Side-chain changes in a minibinder against a Lysobacter DUF4142 protein

The target is a DUF4142 domain-containing protein from Lysobacter, and the sequence shown may be one domain of it. Its binding site is mostly helical.

Target sequence: MSHTIALSAARRRASAPFAALRAVALTLLMLFAHGASADPAAADQRLAITKQNFTALKQSYTIAKMQLQMGQPTPAGVSFTLAKAQAQQMVANLVTLRNDNQHTLDNGLYLNGAAQQQAVNYTDVAKSLAQQLQTRLMILSIQPTSQLDLVLADQSLTQLTLKMTQLEQAMIAAQQ

Starting binder, 66 residues: DEEIERRLFRILKILIALLDYVDEQAPKSGDPDLVDAGSNILIRMQQVVMMLVYVVEQARRRRERQ

Here is the predicted structure of the unmutated complex.
């Protein structure tokens, strides 16, 4: 059954690196190489989760705008509430991702230090843009027809889309 | 009906408060498991939102037929 998940998850939801198998590699075994499952894999997984958040956020935002176009502001407010929650969670994931990228930079785990530094920088910018978007979505959840907040949300979405692409590219470049 | 709608809004408010708490605590602990718990709350919010939109729309259609 999913004992593999239990091995990694049983101490591993906390993501404490484990060296049990590495110690075994005494210990010596290449299968237990710390780098294969360590900070780079964690950062990649966190980016994937963050991208899923952003996709879901964009879908809820699109639905809300369609509901406004159909003259349905109450449902749109509910859809904006969901989008706001998705942005809030995206911010939390970007904080975690920023920490993962900073850790790889501090430890020189990749050959391309300039790309590692860019990944940290782009994570910070993406977090700021997600926070701005979260603020607009909160207001839109209460006032779904606010044109000012719709414009500001669109701007934040456009900028965040670009920054998420740049972040992913920097993380790929850092890994070579 | 209006009672179902009111209960769904109340559940949604509870989930919002829970997510706010989790997302406030996650940076303090640095624990990714707390962030991941927020993901589970968000899944429940999505389910509640889907039900709420459906119920609100059905109530609107009933009023229009009246």
């Amino acid at each position: 059954m999913s004992h593999t998940i239990a091995l990694s998850a049983a101490r591993r939801r906390a993501s404490a690196p484990f060296a049990a198998l590495r110690a075994v590699a005494l210990t010596l075994l290449m299968l237990f190489a710390h780098g294969a499952s360590a900070d780079p894999a964690a950062a990649d997984q966190r980016l994937a989760i963050t991208k899923q958040n952003f996709t879901a956020l964009k879908q809820s935002y699109t639905i809300a705008k369609m509901q406004l176009q159909m003259g349905q502001p109450t449902p749109a407010g509910v859809s904006f509430t969901l989008a706001k929650a998705q942005a809030q969670q995206m911010v939390a994931n970007l904080v975690t991702l920023r920490n993962d990228n900073q850790h790889t930079l501090d430890n020189g785990l990749y050959l391309n230090g300039a790309a590692q530094q860019q990944a940290v920088n782009y994570t910070d910018v993406a977090k700021s843009l997600a926070q701005q978007l979260q603020t607009r979505l909160m207001i839109l959840s209460i006032q779904p027809t606010s044109q000012l907040d719709l414009v500001l949300a669109d701007q934040s979405l456009t900028q965040l889309t670009l920054k998420m692409t740049q972040l992913e590219q920097a993380m790929i470049a850092a890994q070579q | 009906d209006e009672e179902i709608e009111r209960r769904l809004f109340r559940i949604l408010k509870i989930l919002i408060a829970l997510l706010d708490y989790v997302d406030e605590q996650a940076p303090k602990s640095g624990d990714p498991d707390l962030v991941d718990a927020g993901s589970n709350i968000l899944i429940r919010m999505q389910q509640v939102v889907m039900m709420l939109v459906y119920v609100v729309e059905q109530a609107r259609r009933r009023r229009e037929r009246q």

The site runs from a largely nonpolar stretch (target Pro75, Val78, Leu82 and Ala85) into more polar surroundings (target Lys84, Gln88, Gln89, Asn93 and Arg46). Two binder helices lie against it.

None of these binders was made or assayed, so all structures and outcomes are computed. Each variant is built on and compared with the template, the best design up to that point.

What does p.Gln46Ala do in the binder's second helix, where the glutamine rests against target Leu82?

Prediction: The change is expected to hurt. The model finds no reliable placement for this variant; alanine may be too short to cover the target leucine.

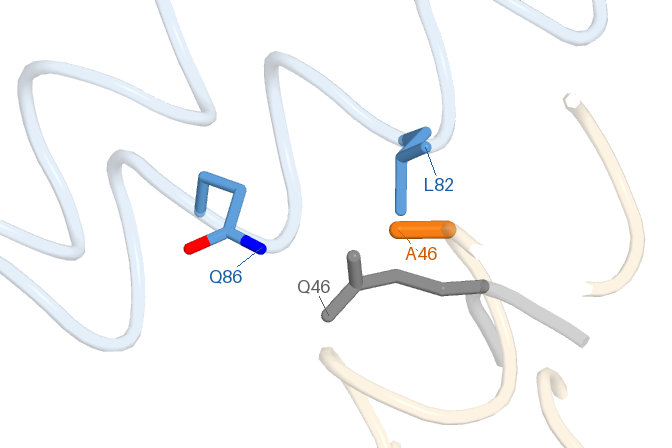
Binder p.Gln46Ala with target Leu82 and Gln86, showing the old side chain in gray, the new in orange and target residues in blue. Dashes in these pictures mark polar contacts in a single prediction; a bond that most other predictions lack is treated as absent in the text.

Binder Asp36, also in the second helix, forms a salt bridge with target Arg46. How does p.Asp36Tyr fare?

Prediction: This is a far poorer predicted binder, and its position is uncertain. A bulky, neutral ring cannot keep the charge pair, which probably contributes.

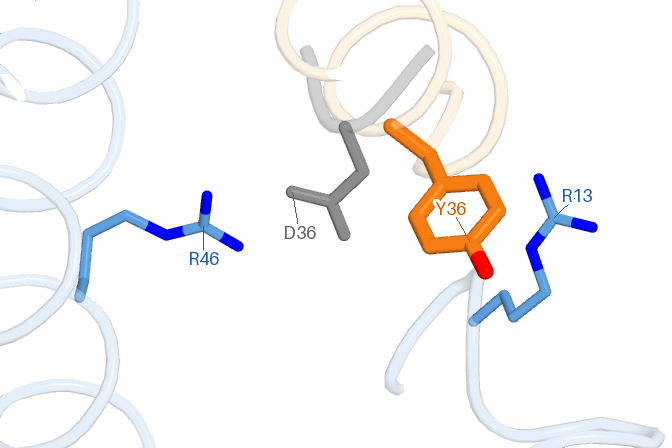
Binder p.Asp36Tyr, overlaid on the template's pose, with target Arg13 and Arg46.

What follows from p.Pro27Glu, at a first-helix position with no consistent target contact?

Prediction: The change is computed to be strongly favorable, and it enters the template. Binder Glu27 lies against target Val95. Proline lacks the backbone NH needed for helical hydrogen bonding, so a steadier helix may matter as much as the added contact.

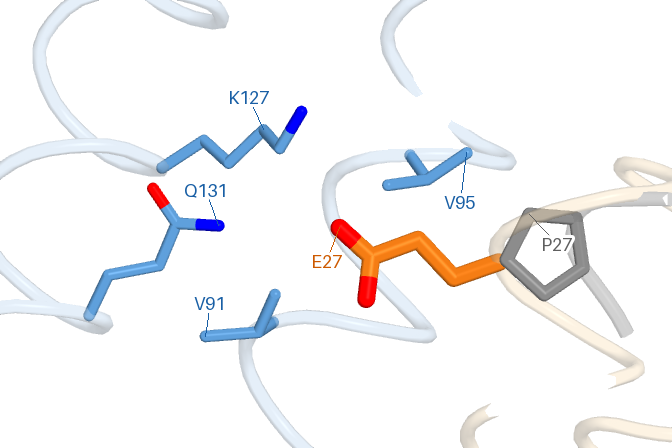
Binder p.Pro27Glu with target Val91, Val95, Lys127 and Gln131.

In the first helix, binder Leu19 touches target Ala85 and makes a backbone hydrogen bond to target Gln88. What about p.Leu19Arg?

Prediction: By the model, the variant is much less likely to bind. No dependable complex emerges, perhaps because a long, charged side chain suits the small nonpolar alanine poorly.

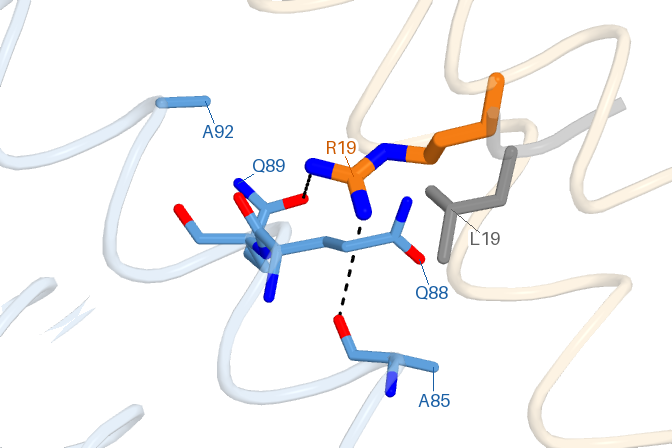
Binder p.Leu19Arg with target Ala85, Gln88, Gln89 and Ala92.

Binder Ile16 contacts target Thr81, while binder Asp20 has a salt bridge to target Lys84 and a hydrogen bond to target Gln88. What comes of p.Ile16Glu + p.Asp20Asn?

Prediction: The pair is expected to help, and both changes are carried forward. Glu16 takes over the bridge to target Lys84, and Asn20 keeps the bond to target Gln88. The negative charge may be better placed one helical turn earlier, though neither change can be credited alone.

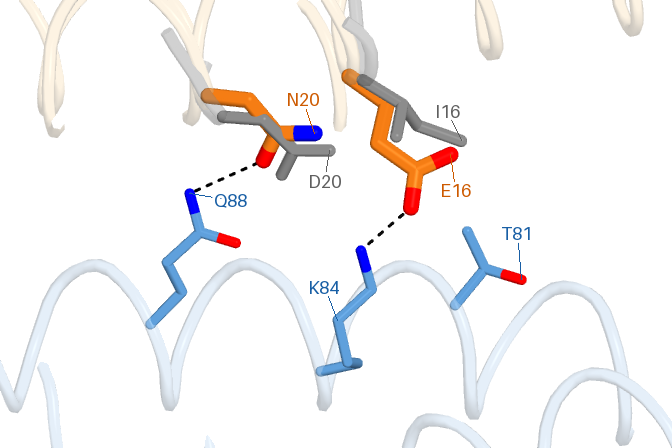
Binder p.Ile16Glu + p.Asp20Asn with target Thr81, Lys84 and Gln88.

Binder Val35 sits against target Ala92 and Asn93, with a backbone hydrogen bond to target Gln89. Farther along the second helix, Val49 covers target Val78 and Leu82. How does p.Val35Thr + p.Val49Phe compare?

Prediction: The combination is computed to be highly unfavorable. Both positions keep their partners and Phe49 adds target Ser79, but the binder shifts. Its first helix gains contacts, while its Val53 leaves target Val78 and its Glu57 loses a hydrogen bond to target Gln72. The ring may displace that end, although the two effects are not separated here.

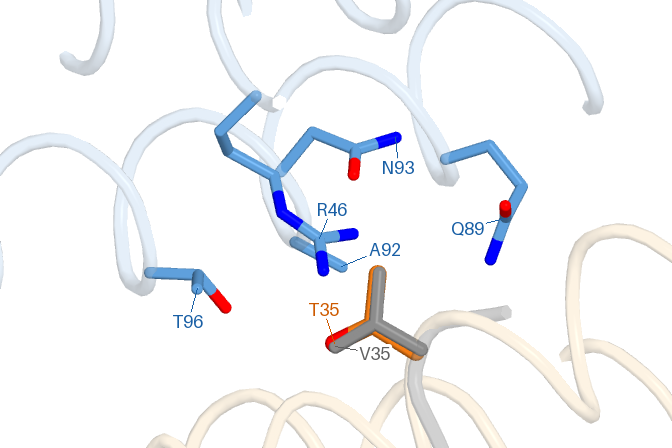
Binder p.Val35Thr with target Gln89, Ala92 and Asn93.

What happens with p.Leu19Tyr, which replaces the binder leucine over target Ala85?

Prediction: It is expected to hurt considerably. Tyr19 meets target Gln88 and Gln89, hydrogen bonding to the latter's side chain and backbone. The binder moves, bringing its Pro32 onto target Thr96 and its Val53 off target Val78. The extra bonds apparently do not make up for leucine's compact fit.

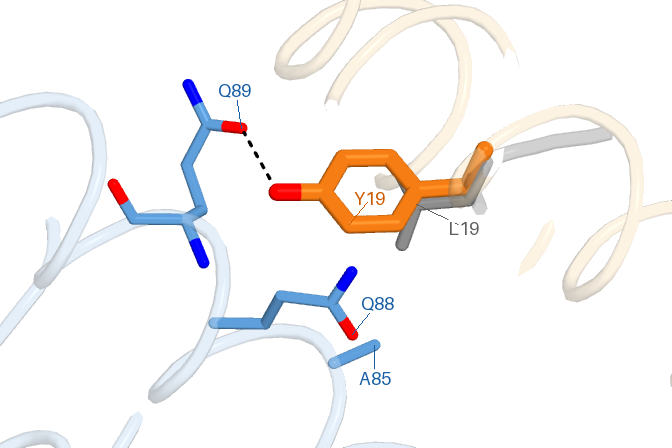
Binder p.Leu19Tyr with target Ala85, Gln88 and Gln89.

What is the effect of p.Val35Gly, at the binder position that meets target Gln89, Ala92 and Asn93?

Prediction: A much poorer predicted binder results, with no trustworthy placement. Glycine offers no side chain for packing and tends to loosen helices, and either could be responsible.

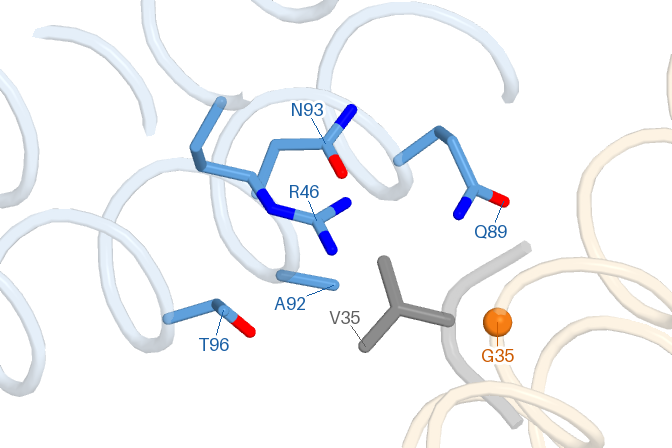
Binder p.Val35Gly with target Gln89, Ala92 and Asn93.

Binder Leu12, in the first helix, touches target Thr81, and binder Val49 touches target Val78 and Leu82. Where does p.Leu12Gln + p.Val49Arg lead?

Prediction: Binding becomes far less likely, by the model, and the arrangement of the complex is unclear. Both changes put polar groups where nonpolar ones packed, a plausible cost that cannot be assigned to just one.

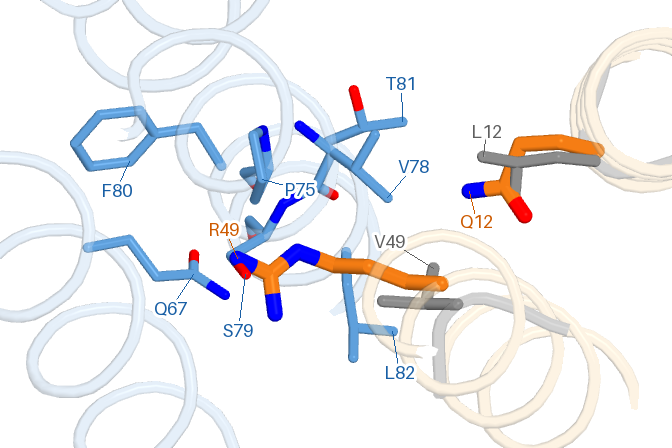
Binder p.Leu12Gln + p.Val49Arg, overlaid on the template's pose, with target Val78, Thr81 and Leu82.

Binder Gln46 and Val49 share target Leu82, and the valine also meets target Val78. What does p.Gln46Met + p.Val49Phe do?

Prediction: Together they are computed to be unfavorable. In a shifted pose, Met46 contacts target Leu28 instead, and Phe49 adds target Leu21. The first helix gains contacts, but binder Leu52 and Val53 leave target Val78, and binder Ser39 loses its hydrogen bond to target Gln89. Added bulk may unseat the second helix.

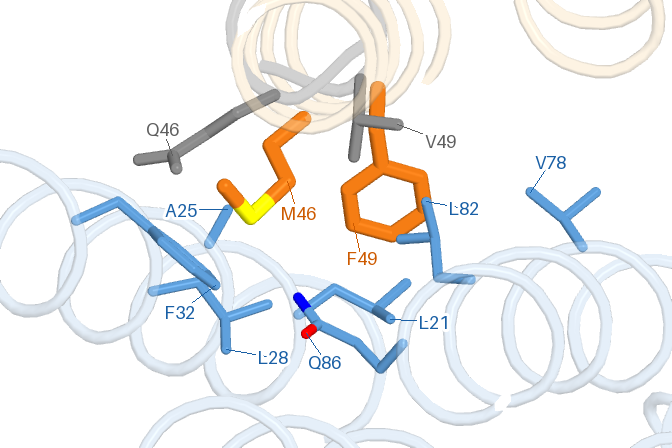
Binder p.Gln46Met + p.Val49Phe, with the template overlaid on the new pose, beside target Leu21, Leu28, Val78 and Leu82.

With binder Glu16 paired to target Lys84, and binder Val49 on target Val78 and Leu82, how does p.Glu16Lys + p.Val49Phe turn out?

Prediction: These changes are expected to hurt badly. The model cannot place the binder with confidence. Repulsion between the new lysine and target Lys84 may compound any crowding by the ring.

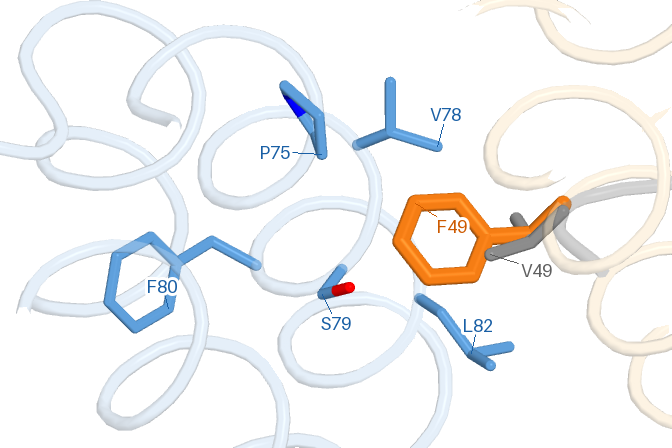
Binder p.Val49Phe, overlaid on the template's pose, with target Val78, Ser79 and Leu82.

And p.Val49Phe alone, replacing the valine that covers target Val78 and Leu82?

Prediction: The variant is a poorer predicted binder. Phe49 keeps both partners and adds target Leu7 and Ser79. The pose shifts and the first helix gains contacts, but binder Ser39, Val53 and Val56 lose target Gln89, Val78 and Pro75, respectively. This suggests that the ring is too large for the second helix to lie close.

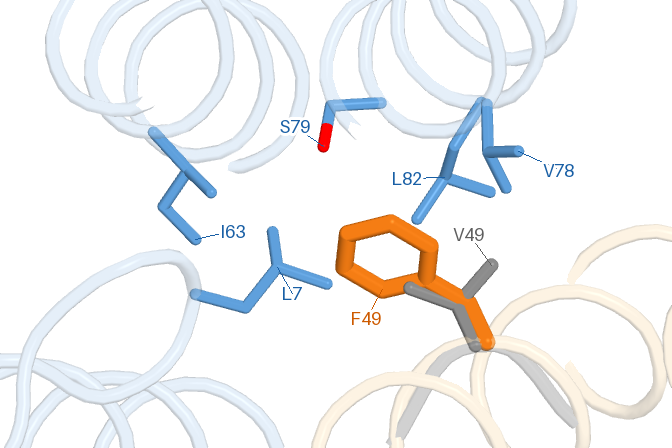
Binder p.Val49Phe, with the template overlaid on the new pose, beside target Leu7, Val78, Ser79 and Leu82.

What if p.Glu16His replaces the binder glutamate that bridges to target Lys84?

Prediction: The change is computed to be very unfavorable. His16 touches the lysine and hydrogen bonds to it, but the salt bridge is gone. Histidine is mostly neutral at physiological pH, so the charge itself seems important in this template.

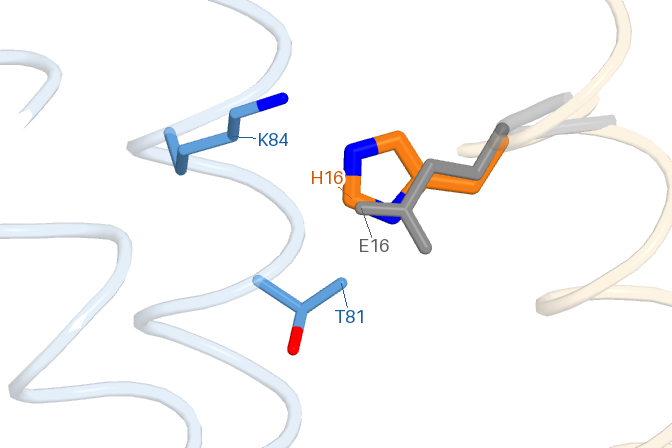
Binder p.Glu16His with target Thr81 and Lys84.

Binder Leu42, in the second helix, nestles among target Ala85, Gln86 and Gln89. How does p.Leu42Lys fare?

Prediction: The model makes this variant far less likely to bind and gives it no settled position. Burying a charge in the middle of the interface is probably costly.

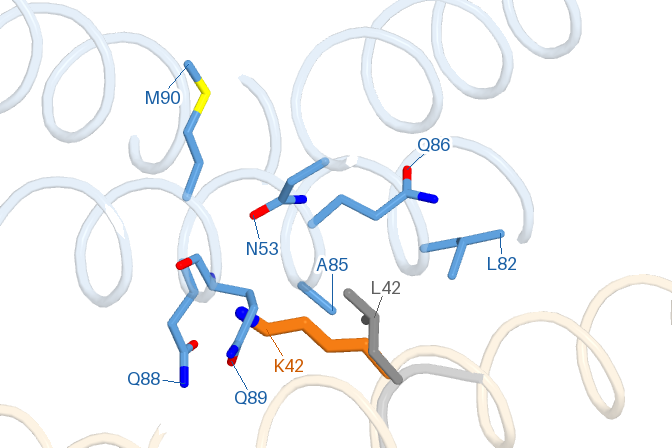
Binder p.Leu42Lys, overlaid on the template's pose, with target Ala85, Gln86 and Gln89.

What does p.Val35Leu bring, where the binder valine meets target Gln89, Ala92 and Asn93?

Prediction: It is expected to hurt greatly. Leu35 keeps those contacts and reaches target Arg46 and Thr96, and binder Asp23 packs more widely. However, binder Asp36 loses its bridge to target Arg46, and binder Ser39 its bond to target Gln89. The longer side chain may crowd out these polar pairs.

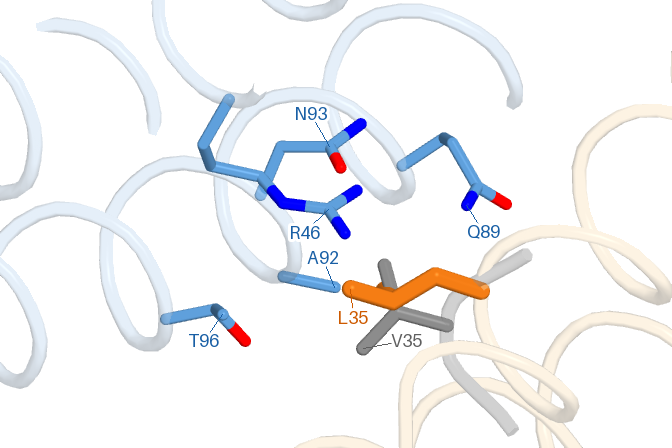
Binder p.Val35Leu with target Arg46, Ala92, Asn93 and Thr96.

Late in the second helix, binder Val56 rests on target Pro75. What does p.Val56Ile bring?

Prediction: This is a better predicted binder, and it becomes the template. Ile56 touches the same proline, so the contacts alone do not explain the gain. Its extra carbon may fill the space more closely.

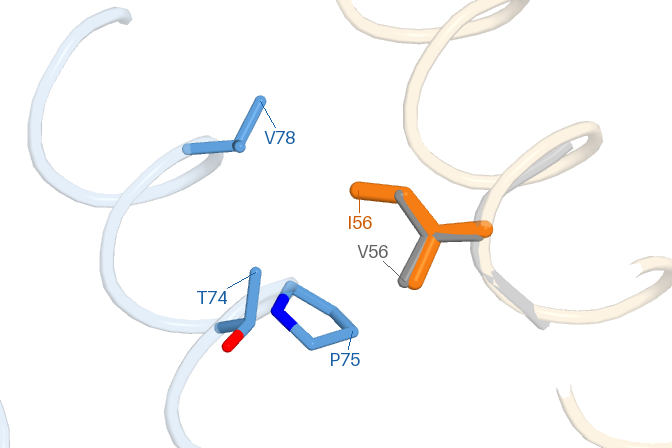
Binder p.Val56Ile with target Thr74, Pro75 and Val78.

Binder Gly30 lies in a loop without lasting target contact, and binder Ser39 hydrogen bonds to target Gln89. What comes of p.Gly30His + p.Ser39Tyr?

Prediction: The pair is computed to be strongly unfavorable, leaving the binding geometry unresolved. Tyrosine may not fit in serine's space, or the loop may need glycine's flexibility.

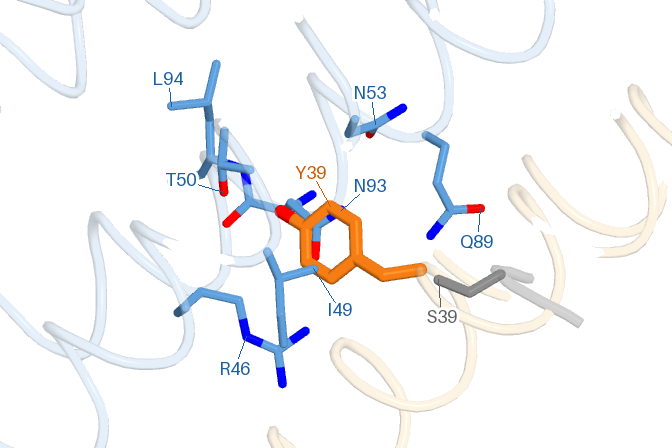
Binder p.Ser39Tyr, overlaid on the template's pose, with target Arg46, Asn53, Gln89 and Asn93.

Binder Leu19 covers target Ala85, and binder Asp36 pairs with target Arg46. How does p.Leu19Asn + p.Asp36Gln compare?

Prediction: By the model, it is much less likely to bind, and no reliable pose appears. The amides remove both a nonpolar surface and a charge, and either loss could contribute.

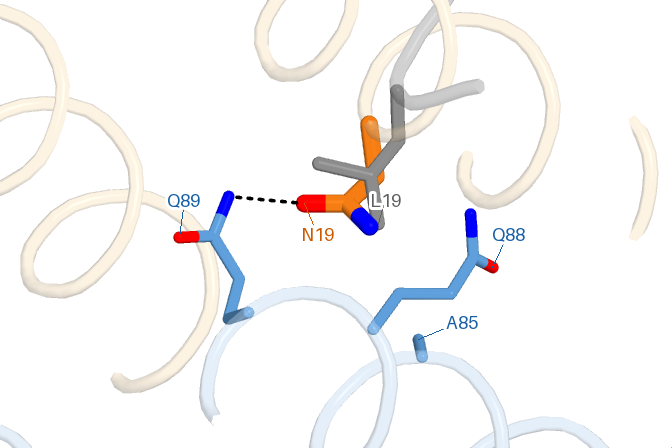
Binder p.Leu19Asn with target Ala85, Gln88 and Gln89.

The best design overall carries p.Ile16Glu + p.Asp20Asn + p.Pro27Glu + p.Val56Ile. It is a far better predicted binder than the start, with a confidently modelled interface.

Final sequence: DEEIERRLFRILKILEALLNYVDEQAEKSGDPDLVDAGSNILIRMQQVVMMLVYVIEQARRRRERQ

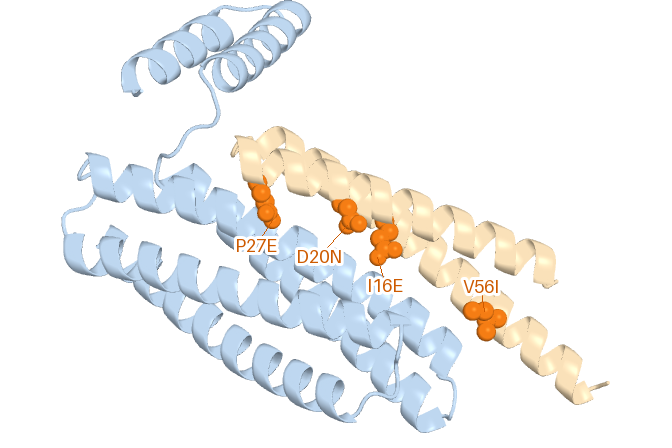
The whole final complex, with the target in pale blue, the binder in pale orange and side chains that differ from the start as orange spheres.

The predictions favor a binder that covers the target's nonpolar stretch with closely fitting side chains. Binder Leu19, Leu42 and Met45 surround target Ala85, while binder Phe9, Val49, Leu52 and Val53 gather on target Val78. Glutamine is preferred to alanine at binder position 46, against target Leu82, and isoleucine to valine at 56, against target Pro75. Valine does best of the residues tried at 35, and glutamate does far better than proline at 27.

Around this core, the predictions favor acidic side chains at binder positions 16 and 36, opposite target Lys84 and Arg46. Hydrogen bonds complete the modelled interface, from binder Asn20 and Asp23 to target Gln88, binder Ser39 to target Gln89, and binder Glu57 to target Gln72.

The computed outcomes argue against positive charge at binder positions 19 and 42, aromatic rings at 19 and 49, shrinking or enlarging Val35, and giving up either salt bridge. Larger side chains that gain contacts while disturbing those of the second helix are expected to hurt.